A binder for this site has to pair with charges of both signs while covering the nonpolar side chains that lie among them. The site belongs to a two-component response regulator from Rhodobacterales, and the sequence used may be a single domain of that protein. The binder is a helical minibinder of 71 residues. Every structure described here, and every gain, loss or lack of effect, is computed rather than measured.

Target sequence: MTSEPLEVFIVDDDADVRIALSRSLSKRGMQVTHFSDAQSFLDQVDEDAEGCLILDYGMPGMDGLELQEHLNQQNSTIPVIFISGHGGIPESVRATKAGAVDFLEKPFDLKVLIERIQAASEVGAKLRADKARRQLLAQKRGLLTEREEQVLQHILTHPARTSSKEIAAELGISPRTVEIHRGRIQHKVGVKTTIELYELFGQMQ

Starting binder: SEREREREAHREIAILLVASLQRAVAASRGDDESRRRLKRKRSRYVAIAIELSDDEDDFVDEMVLMVIQLV

Folding the sequences together gives this model.
């Protein structure tokens, strides 16, 4: 049984809240970093940092929804849990529509918060893995020549018509040339079949 | 033992601080000035509770979490 400590970021302008949550979560094995305002969080934390963000809904200056909007513009993979003393269904709906994974109205139980952090951290790990995979595939696709890209694009858009003869007719080149391009694509990407190309890149479309 | 008695005394102090803050919240008019006074009182109580806390005893720390949520 080995587990890495969960990382937690706290953004809240109330010093008592930051101190109390940080102490309680740290005593339960989490690594906590806290910030008194949204801008300091944005300046110091990478948009794909490992960790869960506990975010105060109402803060002076940049409020919680504005911080969430900044994270959205950065395509951040950091899962956000809002906390709010001014509760209600409208706030929770706005937070969820803005992309937060959860919303907790005060007063909340510490046990509930911990369970939500654990769940949010799993979501964040999945988002980071998916983003990393998409970036790797984009990098590999960037290695393709213009003709190789045309061949791949045909495979992705016409999966029922992927023989070298069919591709050759579409592109105006010989089937032998298509086979050479197909082999080079497969080598650069690291797969052995056209079906694997479709499975890897088809999700990107 | 003496440590057990000390912990129990610290727990009772924490309970009294929470009760005092609850009474102040109930008596408050709910305006901005009253909320600022309550937050200053809350901050003093949080500081006292932190000095009373023990790494082996979560009770005082959980009372602090209750306190910060009252205001």
């Amino acid at each position: 049984m080995t587990s890495e400590p969960l990382e937690v970021f706290i953004v809240d302008d109330d010093a008592d809240v930051r101190i109390a949550l940080s102490r309680s979560l740290s005593k339960r094995g989490m690594q906590v970093t806290h910030f008194s305002d949204a801008q300091s969080f944005l300046d110091q934390v990478d948009e794909d940092a490992e960790g869960c963000l506990i975010l105060d809904y109402g803060m002076p200056g940049m409020d919680g929804l504005e911080l969430q909007e900044h994270l959205n513009q950065q395509n951040s993979t950091i899962p956000v849990i809002f906390i709010s003393g001014h509760g209600g269904i409208p706030e929770s709906v706005r937070a969820t529509k803005a992309g937060a994974v959860d919303f907790l109205e005060k007063p909340f139980d510490l046990k509930v918060l911990i369970e939500r952090i654990q769940a949010a951290s799993e979501v964040g790990a999945k988002l980071r893995a998916d983003k990393a995979r998409r970036q790797l595939l984009a990098q590999k696709r960037g290695l393709l020549t213009e003709r190789e890209e045309q061949v791949l694009q045909h495979i992705l858009t016409h999966p029922a018509r992927t023989s070298s003869k069919e591709i050759a007719a579409e592109l105006g080149i010989s089937p032998r040339t298509v086979e050479i391009h197909r082999g080079r694509i497969q080598h650069k990407v690291g797969v052995k079949t056209t079906i694997e190309l479709y499975e890897l890149f088809g999700q990107m479309q | 033992s003496e440590r057990e008695r000390e912990r129990e005394a610290h727990r009772e102090i924490a309970i009294l601080l929470v009760a005092s803050l609850q009474r102040a919240v109930a008596a408050s008019r709910g305006d901005d000035e009253s909320r600022r006074r309550l937050k200053r009182k809350r901050s003093r109580y949080v500081a006292i509770a932190i000095e009373l806390s023990d790494d082996e005893d979560d009770f005082v720390d959980e009372m602090v979490l209750m306190v910060i949520q009252l205001v």

In the starting model, helix 2 of the binder sets R42 against target D14 and D16, S43 and V46 against target D16, and I50 against target R23. After a short loop, helix 3 presents D58, D61 and E62 to the target's basic cluster of R23, K27 and R28. Further along, binder L65, I68 and Q69 meet a largely nonpolar target surface that includes V17, A20, L21, P107, F108 and L110. Each variant carries one swap and is compared with the working design, meaning the best design up to that point.

Relative to the starting binder, I to H at position 50 seems to leave predicted complex formation unaffected. The isoleucine in helix 2 rests against target R23. Histidine keeps that contact, reaches target I19 and A20, and adds a backbone hydrogen bond to R23. The wider contact may be offset by the cost of taking a polar ring out of water. I50 stays.

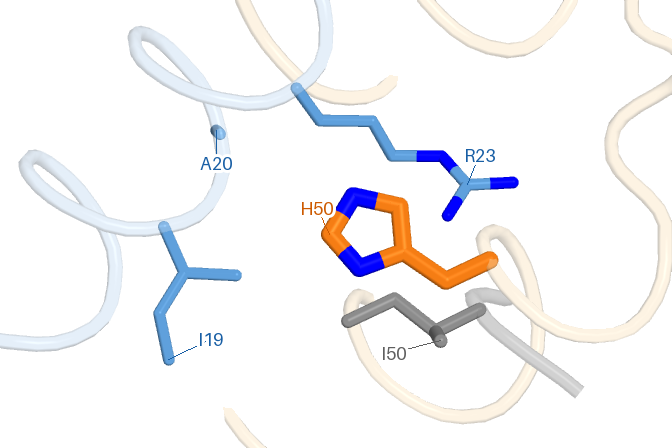
I to H at position 50 beside target I19, A20 and R23, with the old side chain gray, the new one orange and target residues blue. In every panel, a dashed line is a polar contact in that particular model; the text counts only contacts that most of the models share.

The variant with L to V at position 65 is predicted to enhance affinity. Valine, one carbon smaller, touches the same target residues from helix 3, L21 and L110. Elsewhere, binder D58 comes to lie against target R28, while binder D61 loses its salt bridge to target R23. A shorter nonpolar side chain may let the helix settle more comfortably on this patch. V65 enters the working design.

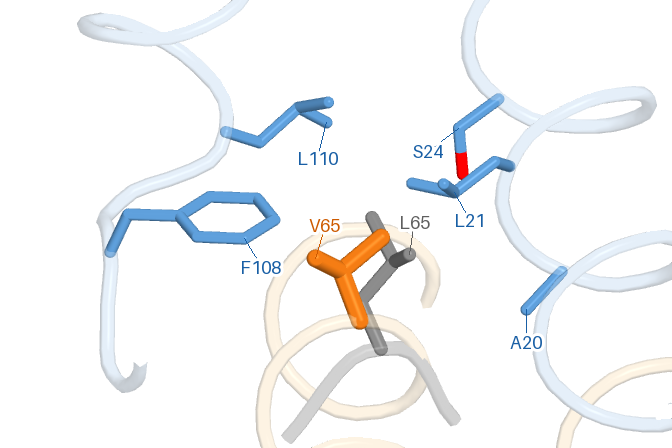
L to V at position 65, with target A20, L21, S24, F108 and L110.

Swapping D to Q at position 55 renders the binder no more or less sticky toward the target in the model. The aspartate in this loop only grazes target K27, whereas glutamine lies against it. Closer contact perhaps compensates for losing a negative charge near the lysine, and the swap is not kept.

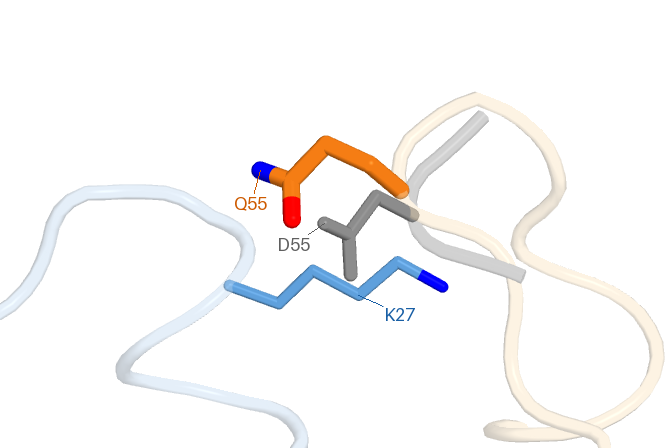
D to Q at position 55, next to target K27.

For I to A at position 68, the predicted binding outlook is strongly positive. Isoleucine in helix 3 contacts target D16, V17 and A20, and alanine retains only D16. Binder M66 gains contact with target P107, although binder D57 loses a backbone hydrogen bond to target K27 and binder D58 no longer leans on target R28. The contacts alone do not explain so large a gain, but the bulky isoleucine may crowd the target helix, and alanine also favors helical structure. A68 joins V65 in the working design.

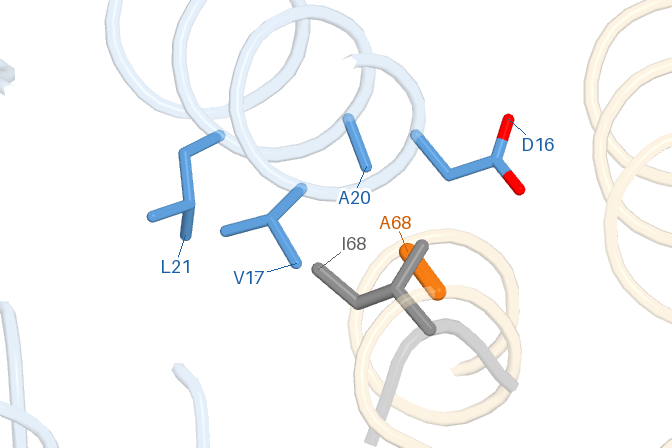
I to A at position 68, with target D16, V17, A20 and L21.

With I to W at position 50, the modelled hold of the binder on the target loosens. Tryptophan adds target A20 to the existing contact with R23, and binder D58 again leans on target R28. However, binder V46 parts from target D16, binder V64 parts from target A20, and binder S53 loses its hydrogen bond to target R23. The large ring appears to make room at its neighbors' expense, so I50 remains.

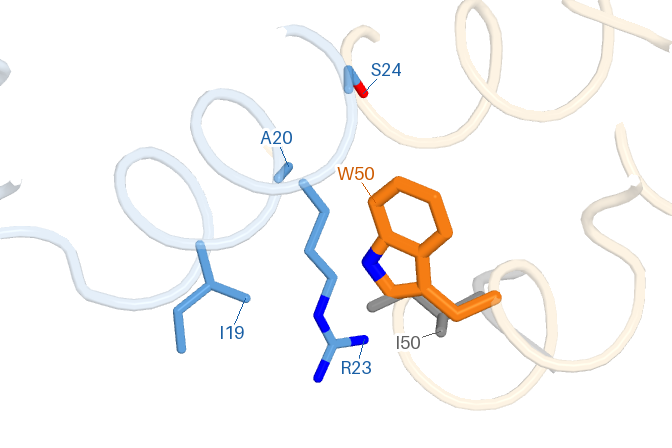
I to W at position 50, with target I19, A20, R23 and S24.

If D to Q at position 58 is tested, it is expected to come out level with the working design. The aspartate in helix 3 forms a salt bridge with target R28, which glutamine replaces with an uncharged contact. This ion pair seems to add little, as is common where water competes for the charges. D58 is retained.

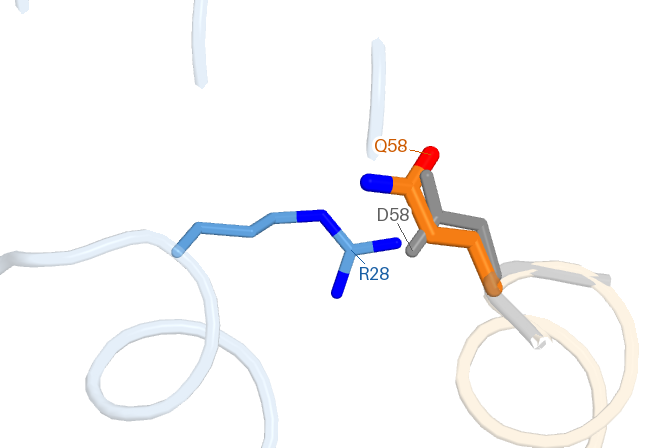
D to Q at position 58, next to target R28.

Relative to the working design, I to Y at position 50 seems to disfavor complex formation in the model. Tyrosine keeps the contact with target R23, adds I19 and hydrogen bonds to the backbone of A20. As with tryptophan, binder V46 and V64 lose their respective contacts with target D16 and A20. Since the smaller histidine is tolerated, albeit in the starting binder, the likely problem is the size of the ring. The swap is dropped.

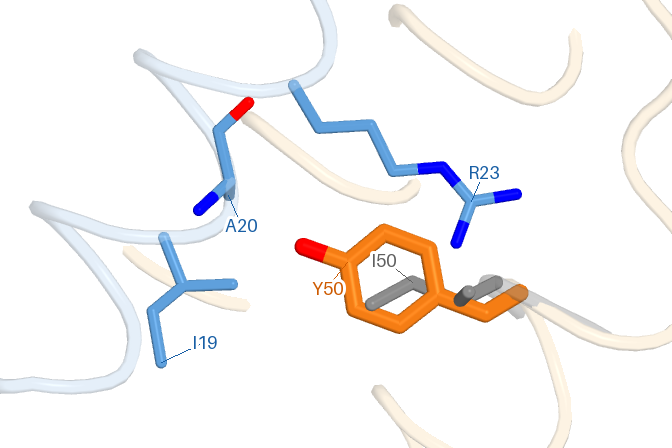
I to Y at position 50, with target I19, A20 and R23.

The variant with L to I at position 70 is computed to be affinity-neutral. This residue lies in the binder's tail beyond helix 3, where neither isomer makes lasting contact with the target. Moving a methyl branch there presumably changes little at the interface, and L70 stays.

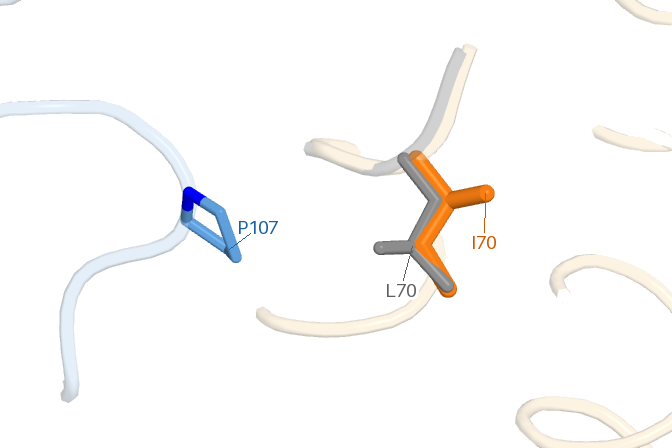
L to I at position 70, with target P107.

Swapping V to M at position 64 is predicted to render the binder stickier toward the target. Both side chains reach from helix 3 to target A20. With methionine, binder D57 recovers its backbone hydrogen bond to target K27 and binder D58 rests against target R28. Binder S53 gives up its hydrogen bond to target R23, and binder E62 its salt bridge to target K111. The longer, flexible side chain may fit better over the small alanine, and it suits a helix better than valine does. M64 is carried forward with V65 and A68.

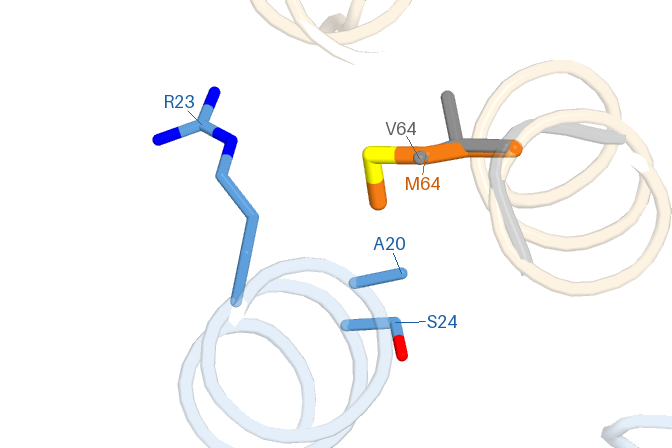
V to M at position 64, with target A20, R23 and S24.

For D to W at position 57, the computed binding outlook is strongly negative. The loop aspartate makes a backbone hydrogen bond to target K27, whereas tryptophan lies against target R23 instead. Replacing a small acid with a bulky ring probably disturbs the loop's fit and removes a charge that complements the basic cluster. The working design keeps D57.

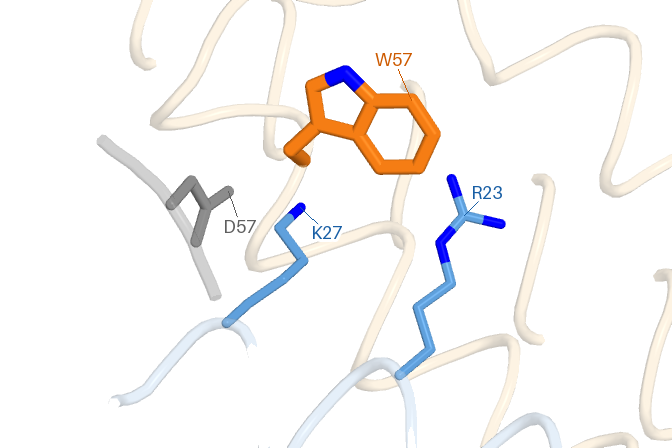
D to W at position 57 near target R23 and K27, with the old binder laid onto the new pose.

With D to Q at position 54, the predicted hold on the target is essentially unchanged. Glutamine preserves this loop residue's backbone hydrogen bond to target K27, and binder I50 gains one to target R23. The negative charge thus appears dispensable here, but removing it brings no advantage and D54 stays.

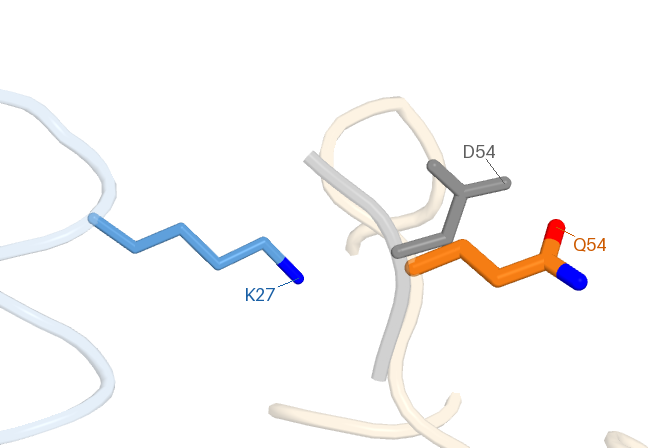
D to Q at position 54, next to target K27.

If R to E at position 44 is tested, the prediction is that it ties with the working design. Although the position belongs to helix 2, neither side chain engages the target consistently, which probably explains why even a charge reversal is tolerated. The swap is not adopted.

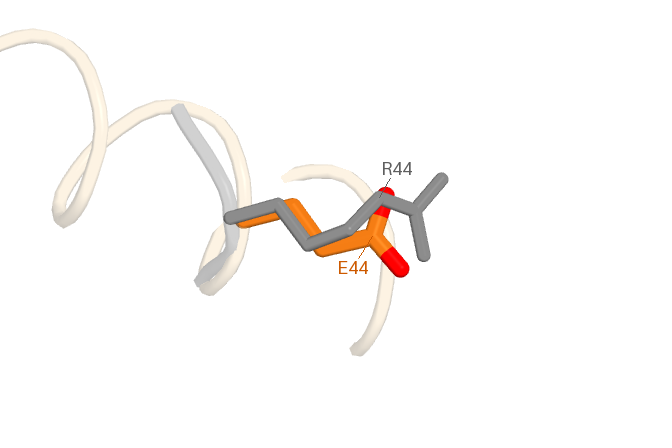
R to E at position 44, with no target residue close enough to be drawn.

Relative to the working design, R to N at position 42 is predicted to disfavor complex formation strongly. Arginine in helix 2 forms salt bridges with target D14 and D16 and also lies along D16. The shorter, neutral asparagine only brushes D16. Binder K39 picks up a salt bridge to target D14, and binder S53 a hydrogen bond to target R23, but these apparently cannot replace one cation spanning both acids. R42 is retained.

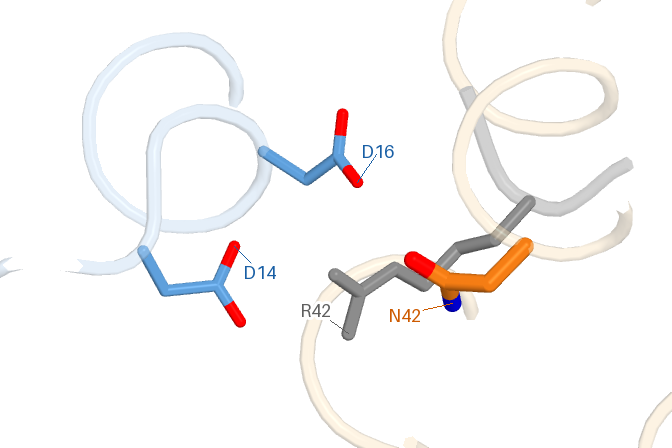
R to N at position 42, with target D14 and D16.

The variant with D to W at position 54 is expected to reduce affinity. Tryptophan makes only glancing contact with target R23 and loses the backbone hydrogen bond to target K27. Binder D57 loses its own bond to that lysine, and binder D58 stops leaning on target R28. New hydrogen bonds from binder I50 and S53 do not make up the difference. Given that glutamine is tolerated, bulk that rearranges the loop is a likelier cause than lost charge. D54 remains.

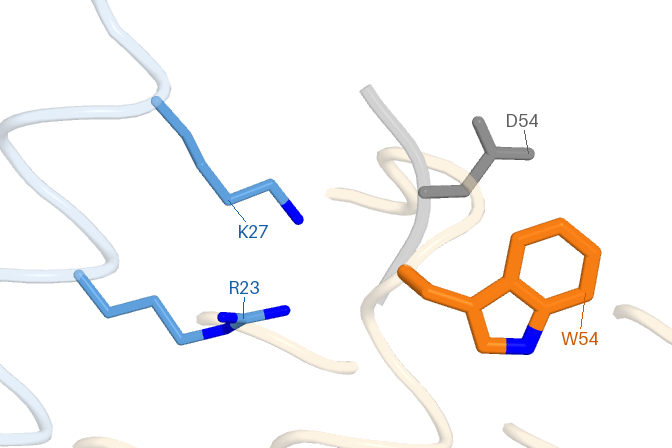
D to W at position 54, with target R23 and K27.

Swapping R to L at position 42 renders the modelled binder far less sticky toward the target. The variant cannot be placed reliably on the target, so its contacts are unknown. Leucine has no charge with which to reproduce the salt bridges to target D14 and D16. Together with the asparagine result, this suggests that the position needs a long, positive side chain, and R42 stays.

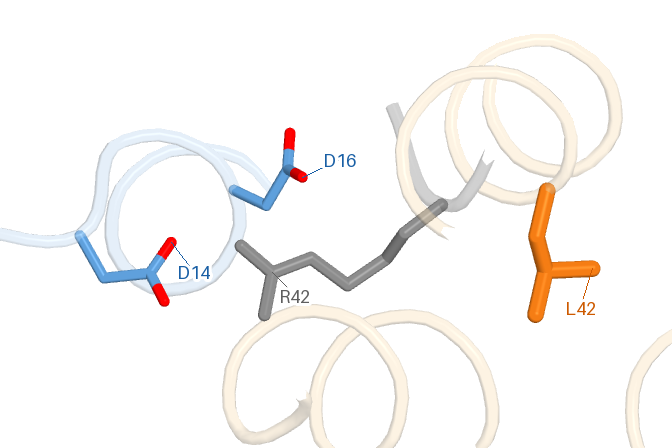
R to L at position 42 near target D14 and D16, with the variant laid onto the earlier design's pose.

For Q to Y at position 69, the predicted binding outlook is sharply negative. Glutamine, at the end of helix 3, contacts target P107 and F108 and hydrogen bonds to the F108 backbone. Tyrosine spreads across target V17, L21, I83, K106 and F108 but lacks that bond. Binder M66 also separates from target P107, and binder A68 from target D16. The ring may displace the helix while leaving a target backbone group without its partner. Q69 is kept.

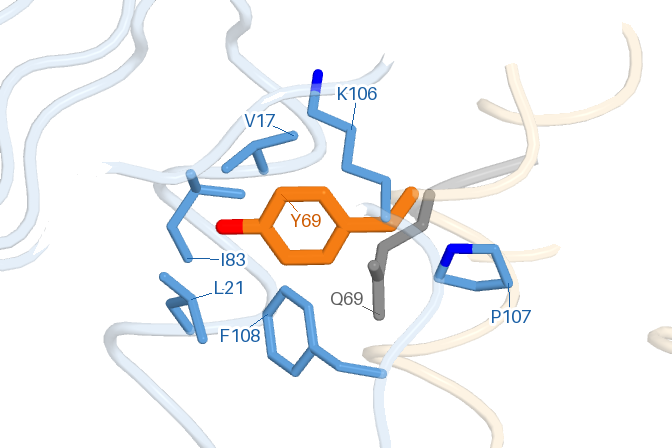
Q to Y at position 69, with target V17, L21, I83, K106, P107 and F108.

With D to R at position 61, the computed hold on the target loosens greatly. Aspartate in helix 3 forms a salt bridge with target K27; arginine still touches the lysine but carries the same charge. Binder D54 and D57 lose their backbone hydrogen bonds to K27, and binder D58 its close fit against target R28. Repulsion from the basic cluster is the likely cause, and a new salt bridge from binder D55 to target K27 does not offset it. The swap is discarded.

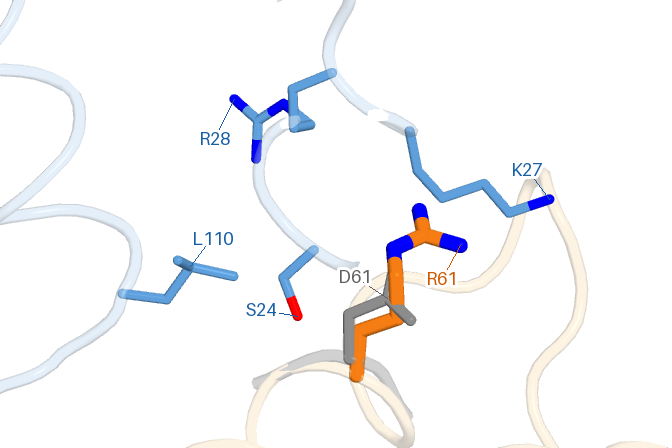
D to R at position 61, with target S24, K27, R28 and L110.

The best design overall combines L to V at position 65, I to A at position 68 and V to M at position 64. It is predicted to bind far better than the starting binder, and its interface is modelled with confidence.

Final binder: SEREREREAHREIAILLVASLQRAVAASRGDDESRRRLKRKRSRYVAIAIELSDDEDDFVDEMMVMVAQLV

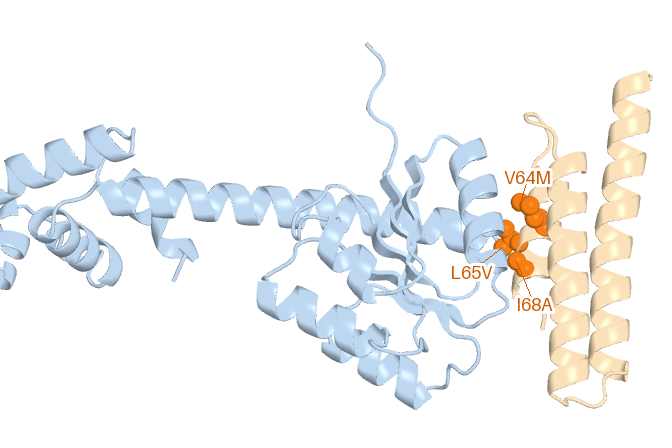
The whole final complex, with the target pale blue, the binder pale orange and the side chains that differ from the start as orange spheres.

The predictions favor a binder that matches the target's charges on both sides of a closely fitted nonpolar patch. Binder position 42 calls for arginine to span target D14 and D16, and position 61 for an acid facing target K27. Glutamine suits position 69, where it hydrogen bonds to the backbone of target F108. Between these polar anchors, size appears to matter position by position: flexible methionine at 64 over target A20, compact valine at 65 against target A20, L21 and L110, and small alanine at 68 beside target D16. The binder loop does best when positions 54 and 57 keep their backbone hydrogen bonds to target K27, while positions 44, 55, 58 and 70 tolerate the swaps tried.

The changes to avoid in the binder are a neutral residue at 42, a positive charge at 61, and large aromatic rings at 50, 54, 57 or 69. On this target, the predictions favor side chains that preserve the key polar contacts and fit the available space over those that simply touch more of the surface.